Designing a nanobody against a Candida FAS1 domain

The target is the FAS1 domain of CaO19.3004, a protein from Candida albicans.

Target sequence: NNLLQSILPQLSSISIFSSYIRQFASIDARTANPQKVMLIVAPDNDSLETKLSDLKPWEFPEQITPEQSEQEQDKTLKNNLLHFLNGHLINNFEENLVIDKSSTDAVTIISKLNNGKFLKIKQDQLSQKFSIRLLDSENWIDVETIKQVENGFVLIINDSL

The binder is a 123-residue nanobody that starts as: EVQLVESGGGVVQPGRSLRLSCAASGFTIRLYLMHWVRQAPGKGLEWIGNILTPALIDYNPSLKSLVTISRDDSTNTLYLQMNSLRAEDTAIYYCARQLEYTPRPLQPSDLSWGKGTLVTVSS

Folding the sequences together gives this model.
């Protein structure tokens, strides 16, 4: 079975990120849908520990407060994690792409993340490396690994978006 | 068994066009980064381009205006369209499957190679 749901548990370097996906039934179900192409930008395990300014993905953007009930705190933490995941996922990746082939030194596409921000993906012609960047960021992040399956792509990075 | 079999080579006059095919078996072509590479007589390997998806096709800048890479997933076949052929385009043309993506410059050992097809551009 060559689907995202099948390969994600096999990729040990992103085991933490994969566990986050499984916490959301709708996202997990999407990874098993053979009819839709999904792109996943997956921070490796080291990046989740070191690239979030000493925070966990469930600790931002919303802070829990002592005034919240336990149920309200749990909801806030889960909403934060969903917000984090939506910043790393593209549903329907092969739809609504913007292709920029005008550059002589790179092929670039732009696609919309689930959180509404735009992700640029480029291949540098000289080095043939793939790199990604949020449209509103100045910094390119190298893609360390690309895994392709029938319903999508996993781009593993040593950073976080 | 993984096999890549190039075809469509032959003798062609300068200025003409030629389409090369690469029939893949033993794997699903759309699941891999696929390359075209050529080697002129007495020369080193020259990378032509690659395809990851129909939206992500990259070319050697010196050849970009002369070539087009495409893929037919239903027939598991990679194509190289070459236009305005010149004598210097005489070469053995290879298709190749990239085994694993890494963020370093491509080396021949990163590729699983086809047998090649000879294109001779001669009047």
């Amino acid at each position: 079975n060559n689907l995202l749901q099948s390969i994600l548990p096999q990729l040990s370097s992103i085991s933490i990120f994969s566990s986050y996906i499984r916490q959301f039934a709708s996202i997990d179900a999407r990874t098993a849908n053979p009819q839709k192409v999904m792109l996943i930008v997956a921070p490796d395990n080291d990046s989740l520990e070191t690239k979030l300014s000493d925070l966990k993905p469930w600790e931002f953007p919303e802070q829990i407060t002592p005034e919240q009930s336990e149920q309200e705190q749990d909801k806030t933490l889960k909403n934060n994690l969903l917000h984090f995941l939506n910043g790393h996922l593209i549903n329907n990746f092969e739809e609504n792409l913007v292709i920029d082939k005008s550059s002589t030194d790179a092929v670039t596409i732009i696609s919309k993340l689930n959180n509404g921000k735009f992700l640029k993906i480029k291949q540098d012609q000289l080095s043939q490396k793939f790199s990604i960047r949020l449209l509103d960021s100045e910094n390119w992040i190298d893609v360390e690994t690309i895994k392709q399956v029938e319903n999508g792509f996993v781009l593993i990075i040593n950073d976080s978006l | 068994e993984v096999q890549l079999v190039e075809s469509g080579g032959g003798v062609v006059q300068p200025g003409r066009s030629l389409r090369l095919s690469c029939a893949a078996s033993g794997f699903t072509i759309r699941l891999y980064l696929m390359h075209w590479v050529r080697q002129a007589p007495g020369k080193g390997l020259e990378w032509i381009g690659n395809i990851l998806t129909p939206a992500l096709i990259d070319y050697n800048p010196s050849l970009k205006s002369l070539v087009t890479i495409s893929r037919d997933d239903s027939t598991n076949t990679l194509y190289l369209q070459m236009n305005s052929l010149r004598a210097e385009d005489t070469a053995i043309y290879y298709c190749a499957r990239q085994l694993e993506y890494t963020p370093r410059p491509l080396q021949p050992s990163d590729l699983s190679w086809g047998k090649g097809t000879l294109v001779t551009v001669s009047s």

Numbering runs sequentially along each chain, with no antibody scheme. The target site lies mostly on strands, where hydrophobic V107, I109, F130 and F153 mix with polar Q123 and Q148 and charged K129, E144 and K147. Every structure here, like every gain, loss or tie, is a computational estimate rather than a measurement. Each round makes one or more replacements in the running best binder.

Problem: Is the P103G variant, changed in CDR3, predicted to bind more tightly than the starting design?

Solution: No, predicted binding is essentially unchanged. Proline rests against target E144, whereas glycine only grazes E144 and K129. Elsewhere, binder R30 gains a salt bridge to target E94 but loses a hydrogen bond to target Q148. Such trades may cancel out, and the starting design stays.

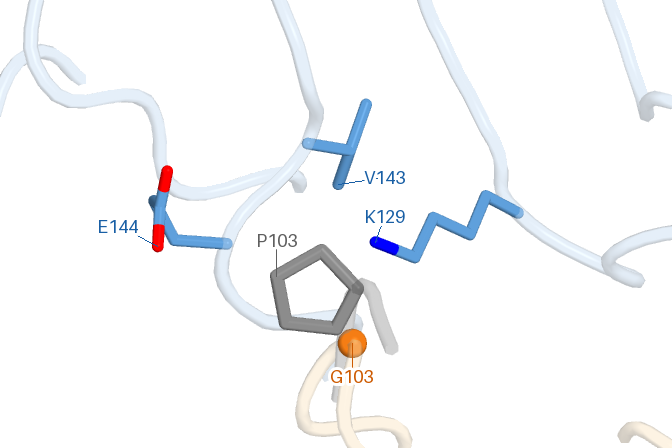
P103G beside target K129, V143 and E144, with the old side chain gray, the new one orange and target residues blue. Here and below, any dashes link polar atoms that lie close in one sampled model; a bond that most other predictions lack is treated as absent in the text.

Problem: What is the expected effect of R30L, in CDR1?

Solution: It is expected to diminish binding. Arginine makes a salt bridge with target E150 and a backbone hydrogen bond to target Q148. With leucine, the binder has no reliable placement, perhaps because the charge pairing is gone. R30 stays.

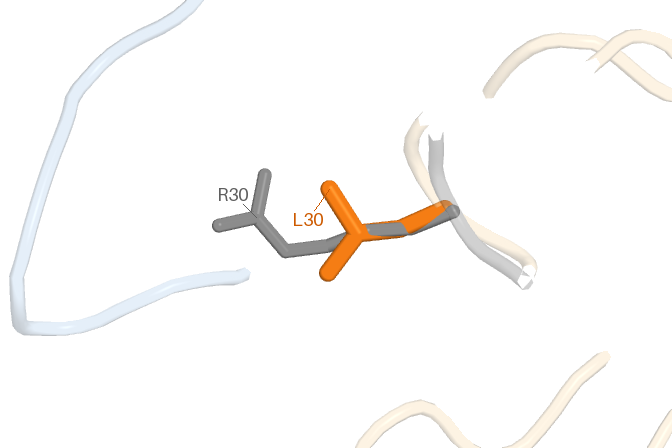
R30L, with the old binder laid onto the new pose.

Problem: Is P105N, in CDR3, predicted to be better, worse or a tie?

Solution: A tie. Proline brushes target S127 and asparagine brushes target K129, so neither seems to contribute much. The replacement is dropped.

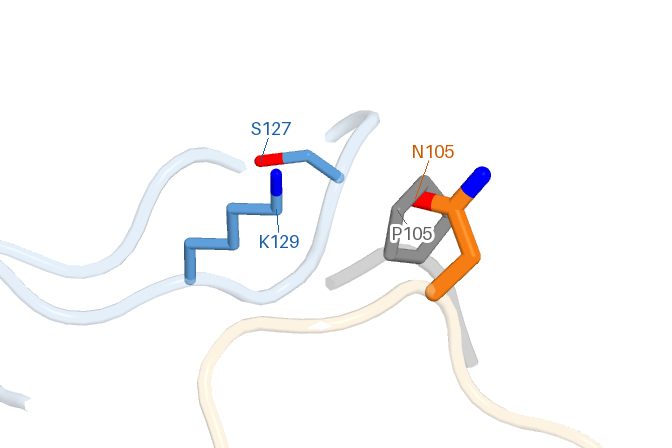
P105N near target S127 and K129.

Problem: Could R104S, in CDR3, cost the binder some of its grip?

Solution: Yes, the modelled grip loosens. Arginine only skims target S127 and K129, yet the serine variant finds no convincing position on the target. Those faint contacts do not explain the loss. R104 is kept.

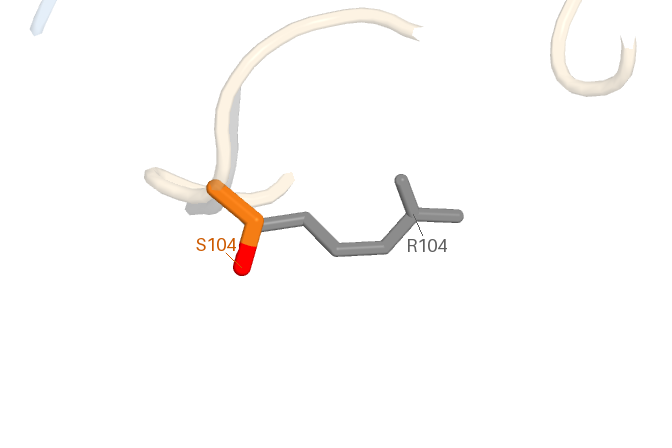
R104S, with the old binder superimposed on the new pose.

Problem: Is Y101K, in CDR3, computed to be affinity-enhancing, affinity-reducing or neutral?

Solution: Affinity-reducing, by prediction. Tyrosine hydrogen-bonds to the backbone of target F130 and lies against F130 and the stretch from V143 to I146. Lysine leaves the pose uncertain, probably because a flexible, charged chain cannot stand in for the broad ring. Y101 stays.

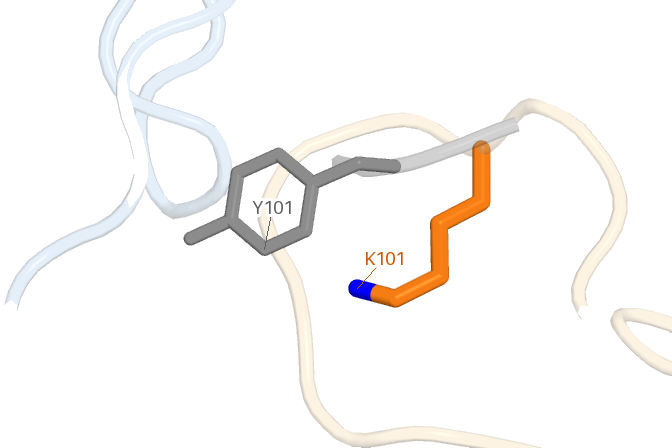
Y101K, with the old binder overlaid on the new pose.

Problem: Should we expect L31E and L33I in CDR1, together with P103G and P105D in CDR3, to change binding?

Solution: Yes, predicted binding changes greatly for the better, and this becomes the running best. Where P105 hardly reaches the target, D105 forms a salt bridge with target K129. Binder R30 also gains one with target E94. E31 keeps leucine's contact with target V149, I33 still only grazes target F130 and Q148, and G103 eases away from target E144. The new charge pairs plausibly help, but no single replacement can take the credit.

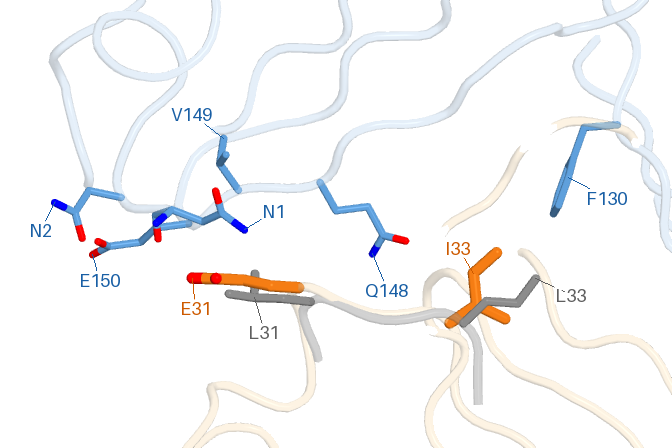
L31E and L33I near target N2, F130, Q148, V149 and E150.

Problem: Is the D58N variant, changed in CDR2, predicted to bind more tightly than the running best?

Solution: Yes, it is predicted to bind more tightly, and it is carried forward. Both side chains sit against target Q123 and Q125, but asparagine adds hydrogen bonds to the backbone of target D124 and Q125. Its amide can donate hydrogen bonds, which a carboxylate cannot, though shedding the negative charge may also matter.

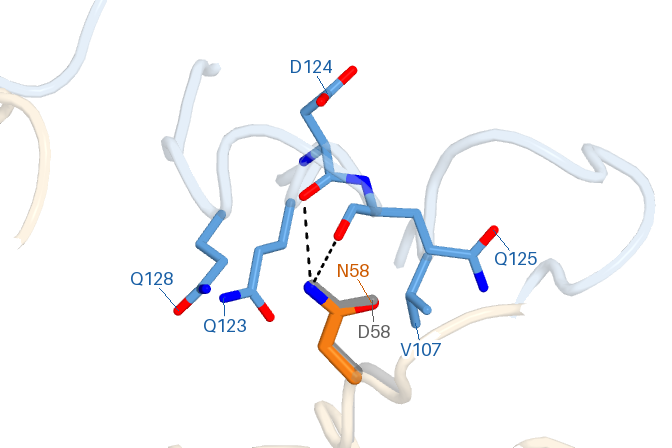
D58N beside target Q123, D124 and Q125.

Problem: What effect should L56M, in CDR2, have?

Solution: It is expected to enhance binding, and it joins the running best. Leucine contacts target V107 and I109; methionine keeps both and reaches target I121, K122 and F130. Its longer, flexible side chain seems to fit this largely hydrophobic patch more fully. Binder I33 and T53 also settle against target F130 and F153, respectively, although T53 loses a hydrogen bond to target E94.

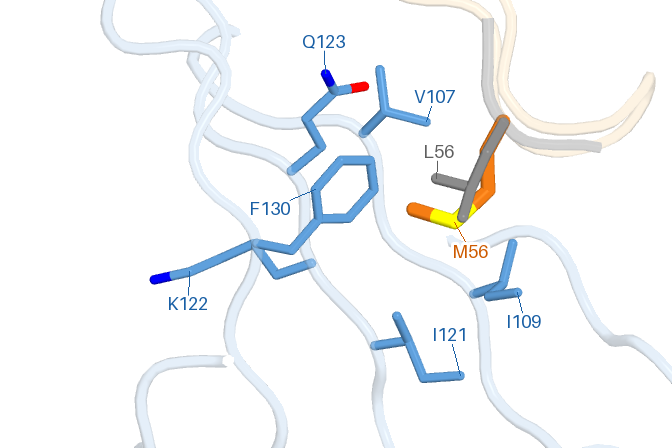
L56M among target V107, I109, I121, K122 and F130.

Problem: Does D105G, in CDR3, come out better, worse or tied?

Solution: Worse, in the prediction. Glycine gives up the salt bridge with target K129, and the one between binder E100 and target K147 goes too, as do hydrogen bonds to target Q123 and Q148. Aspartate may therefore help hold the loop in place, and it stays.

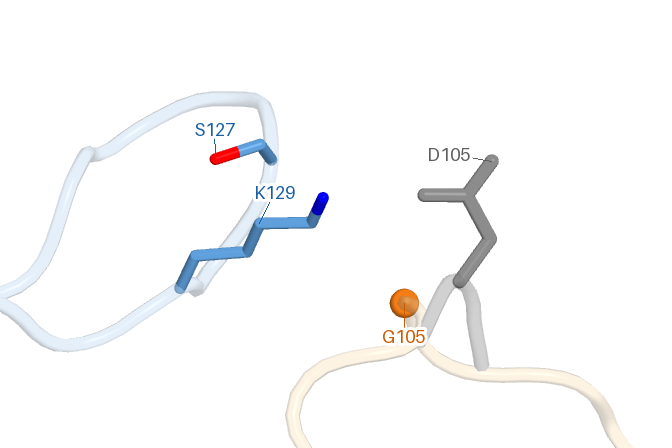
D105G near target S127 and K129.

Problem: Could Y101V, in CDR3, cost the binder some grip?

Solution: Yes, the predicted grip loosens sharply. Tyrosine spreads across target F130 and V143 to I146, with hydrogen bonds to the target backbone, while valine yields no dependable pose. Hydrophobicity alone appears insufficient without tyrosine's reach and hydroxyl. Y101 remains.

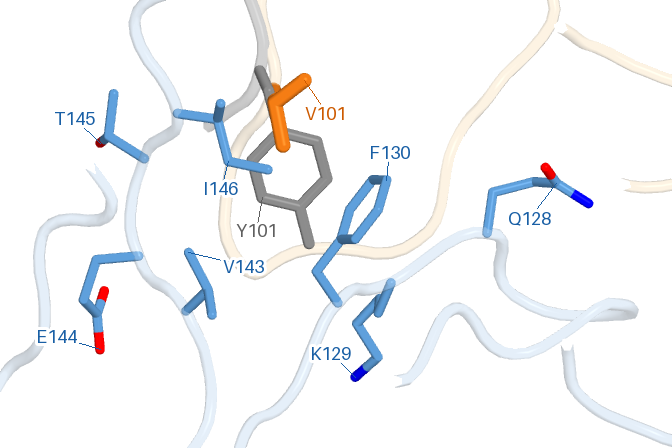
Y101V with target F130 and V143 to I146.

Problem: How does the combination of T53S, M56L and N58A in CDR2 with D105E in CDR3 classify: enhancing, reducing or neutral?

Solution: Neutral for computed affinity, so it is set aside. S53 retreats from target F153, L56 loses target V107 and K122, A58 loses asparagine's hydrogen bonds, and E105 fails to keep the salt bridge to target K129. New backbone hydrogen bonds, from binder L52 to target Q148 and binder Y59 to target Q125, may compensate, but the contacts do not fully explain the tie.

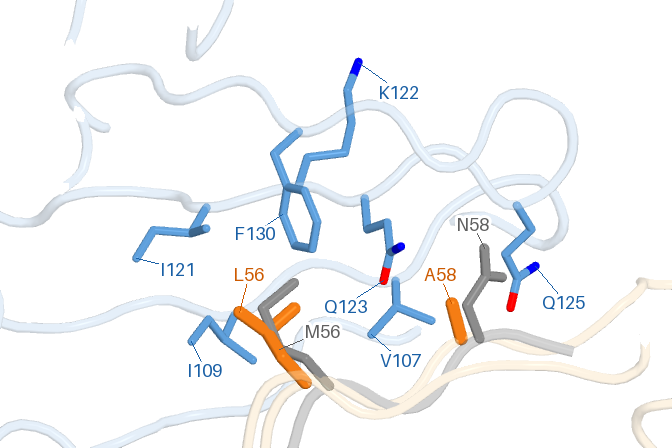
M56L and N58A near target V107, I109, I121, Q123, Q125 and F130.

Problem: Should we expect I29L in CDR1, paired with N58A in CDR2, to leave binding intact or change it?

Solution: Expect a slight change for the better; both are carried forward. Neither residue at binder position 29 holds a lasting contact with the target. Alanine keeps target Q123 but gives up asparagine's other contacts, while the backbone of binder Y59 gains a hydrogen bond to target Q125. Asparagine's bonds thus look dispensable, and its earlier benefit may owe something to removing charge. The effects of the two replacements cannot be separated.

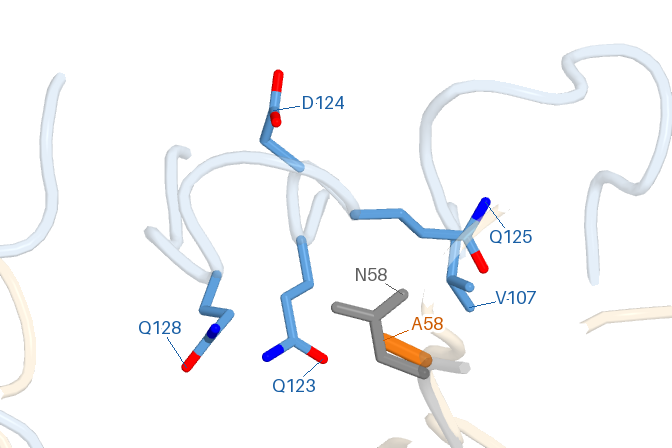
N58A beside target V107, Q123, D124 and Q125.

Problem: Is the A55W variant, changed in CDR2, predicted to bind more tightly than the running best?

Solution: No, modelled binding is about the same. Tryptophan keeps alanine's contacts with target L97 and I99 and adds target E94. However, binder E31 and I33 lose hydrogen bonds to target N2 and Q148, respectively, which may offset the gain. A55 stays.

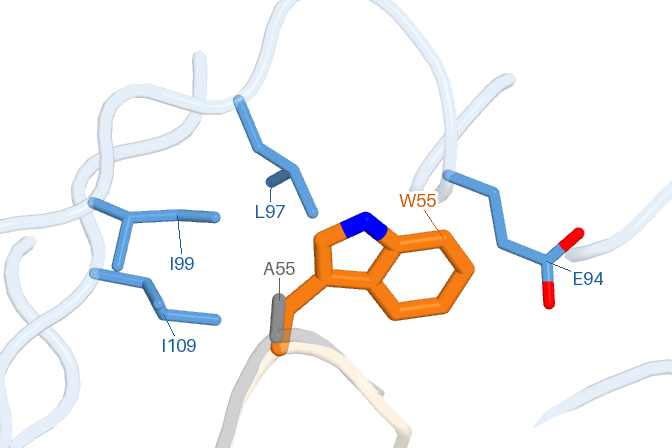
A55W near target E94, L97, I99 and I109.

Problem: What is the expected effect of Y101W plus D105P, both in CDR3?

Solution: They are expected to diminish binding greatly, and neither is kept. No trustworthy pose emerges once tyrosine's fit around target F130 and aspartate's pairing with target K129 are both disturbed. Each position has already proved sensitive alone, so either could be responsible.

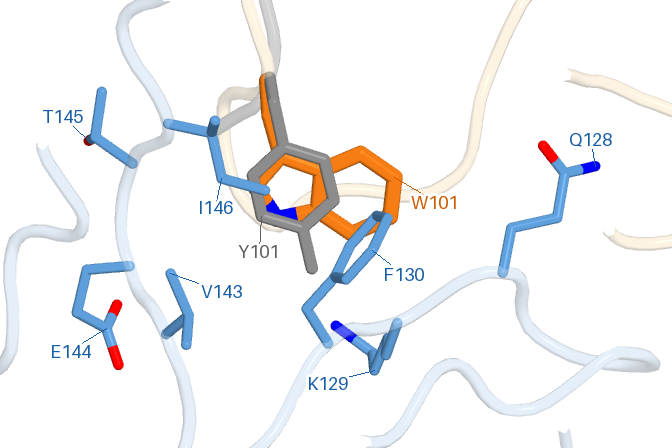
Y101W with target K129, F130 and V143 to I146.

Problem: Better, worse or a tie for E31D and Y32L in CDR1, combined with T53W and A58M in CDR2?

Solution: Far worse, as computed, so the running best stands. W53 extends beyond target F153 to L39, F93 and Q148, and M58 adds target V107 and I109. D31 keeps its hydrogen bond to target N2 but loses target V149, while L32, like the tyrosine before it, only skims target Q148. Binder I33 loses its hold on target F130 and Q148, and binder N50 its bond to target Q123. The added bulk may shift the binder, though no one replacement can be blamed.

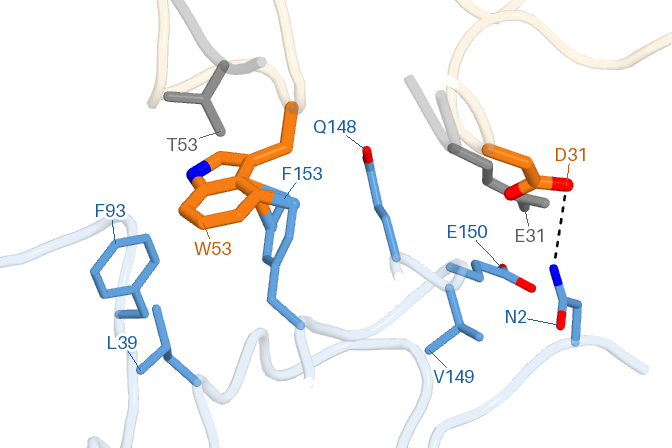
E31D and T53W among target N2, L39, F93, Q148, V149 and F153.

The overall best comes from the round pairing I29L with N58A. Relative to the start it carries I29L, L31E, L33I, L56M, D58A, P103G and P105D, and it is predicted to bind far better, with a confidently modelled interface.

Final sequence: EVQLVESGGGVVQPGRSLRLSCAASGFTLREYIMHWVRQAPGKGLEWIGNILTPAMIAYNPSLKSLVTISRDDSTNTLYLQMNSLRAEDTAIYYCARQLEYTGRDLQPSDLSWGKGTLVTVSS

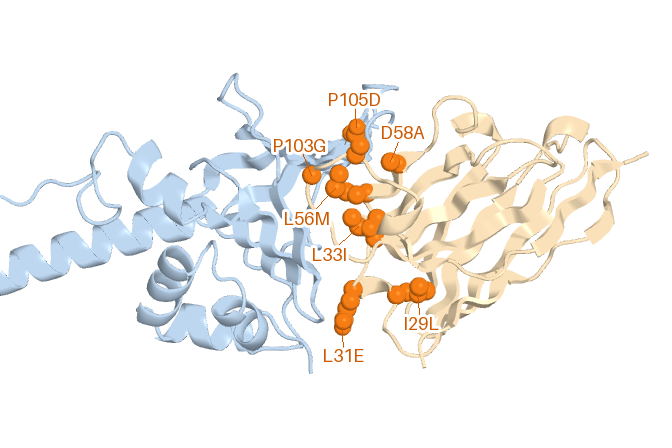
The final complex, with the target pale blue, the binder pale orange and side chains that differ from the start as orange spheres.

The predictions favor a binder anchored by tyrosine at 101, lying across target F130 and V143 to I146 and hydrogen-bonding to the target backbone. They favor aspartate at 105 to pair with target K129, alongside binder E100 opposite target K147, and a flexible hydrophobic methionine at 56 for the patch around target I109 and I121. Binder position 58 does well with uncharged asparagine or alanine. Arginine is worth keeping at 30, near target E150, and at 104, for less clear reasons.

The same predictions argue against lysine or valine at binder position 101, glycine at 105, leucine at 30 and serine at 104. They also give no support for bulkier CDR2 residues such as tryptophan, whose extra contacts come with losses elsewhere in the interface.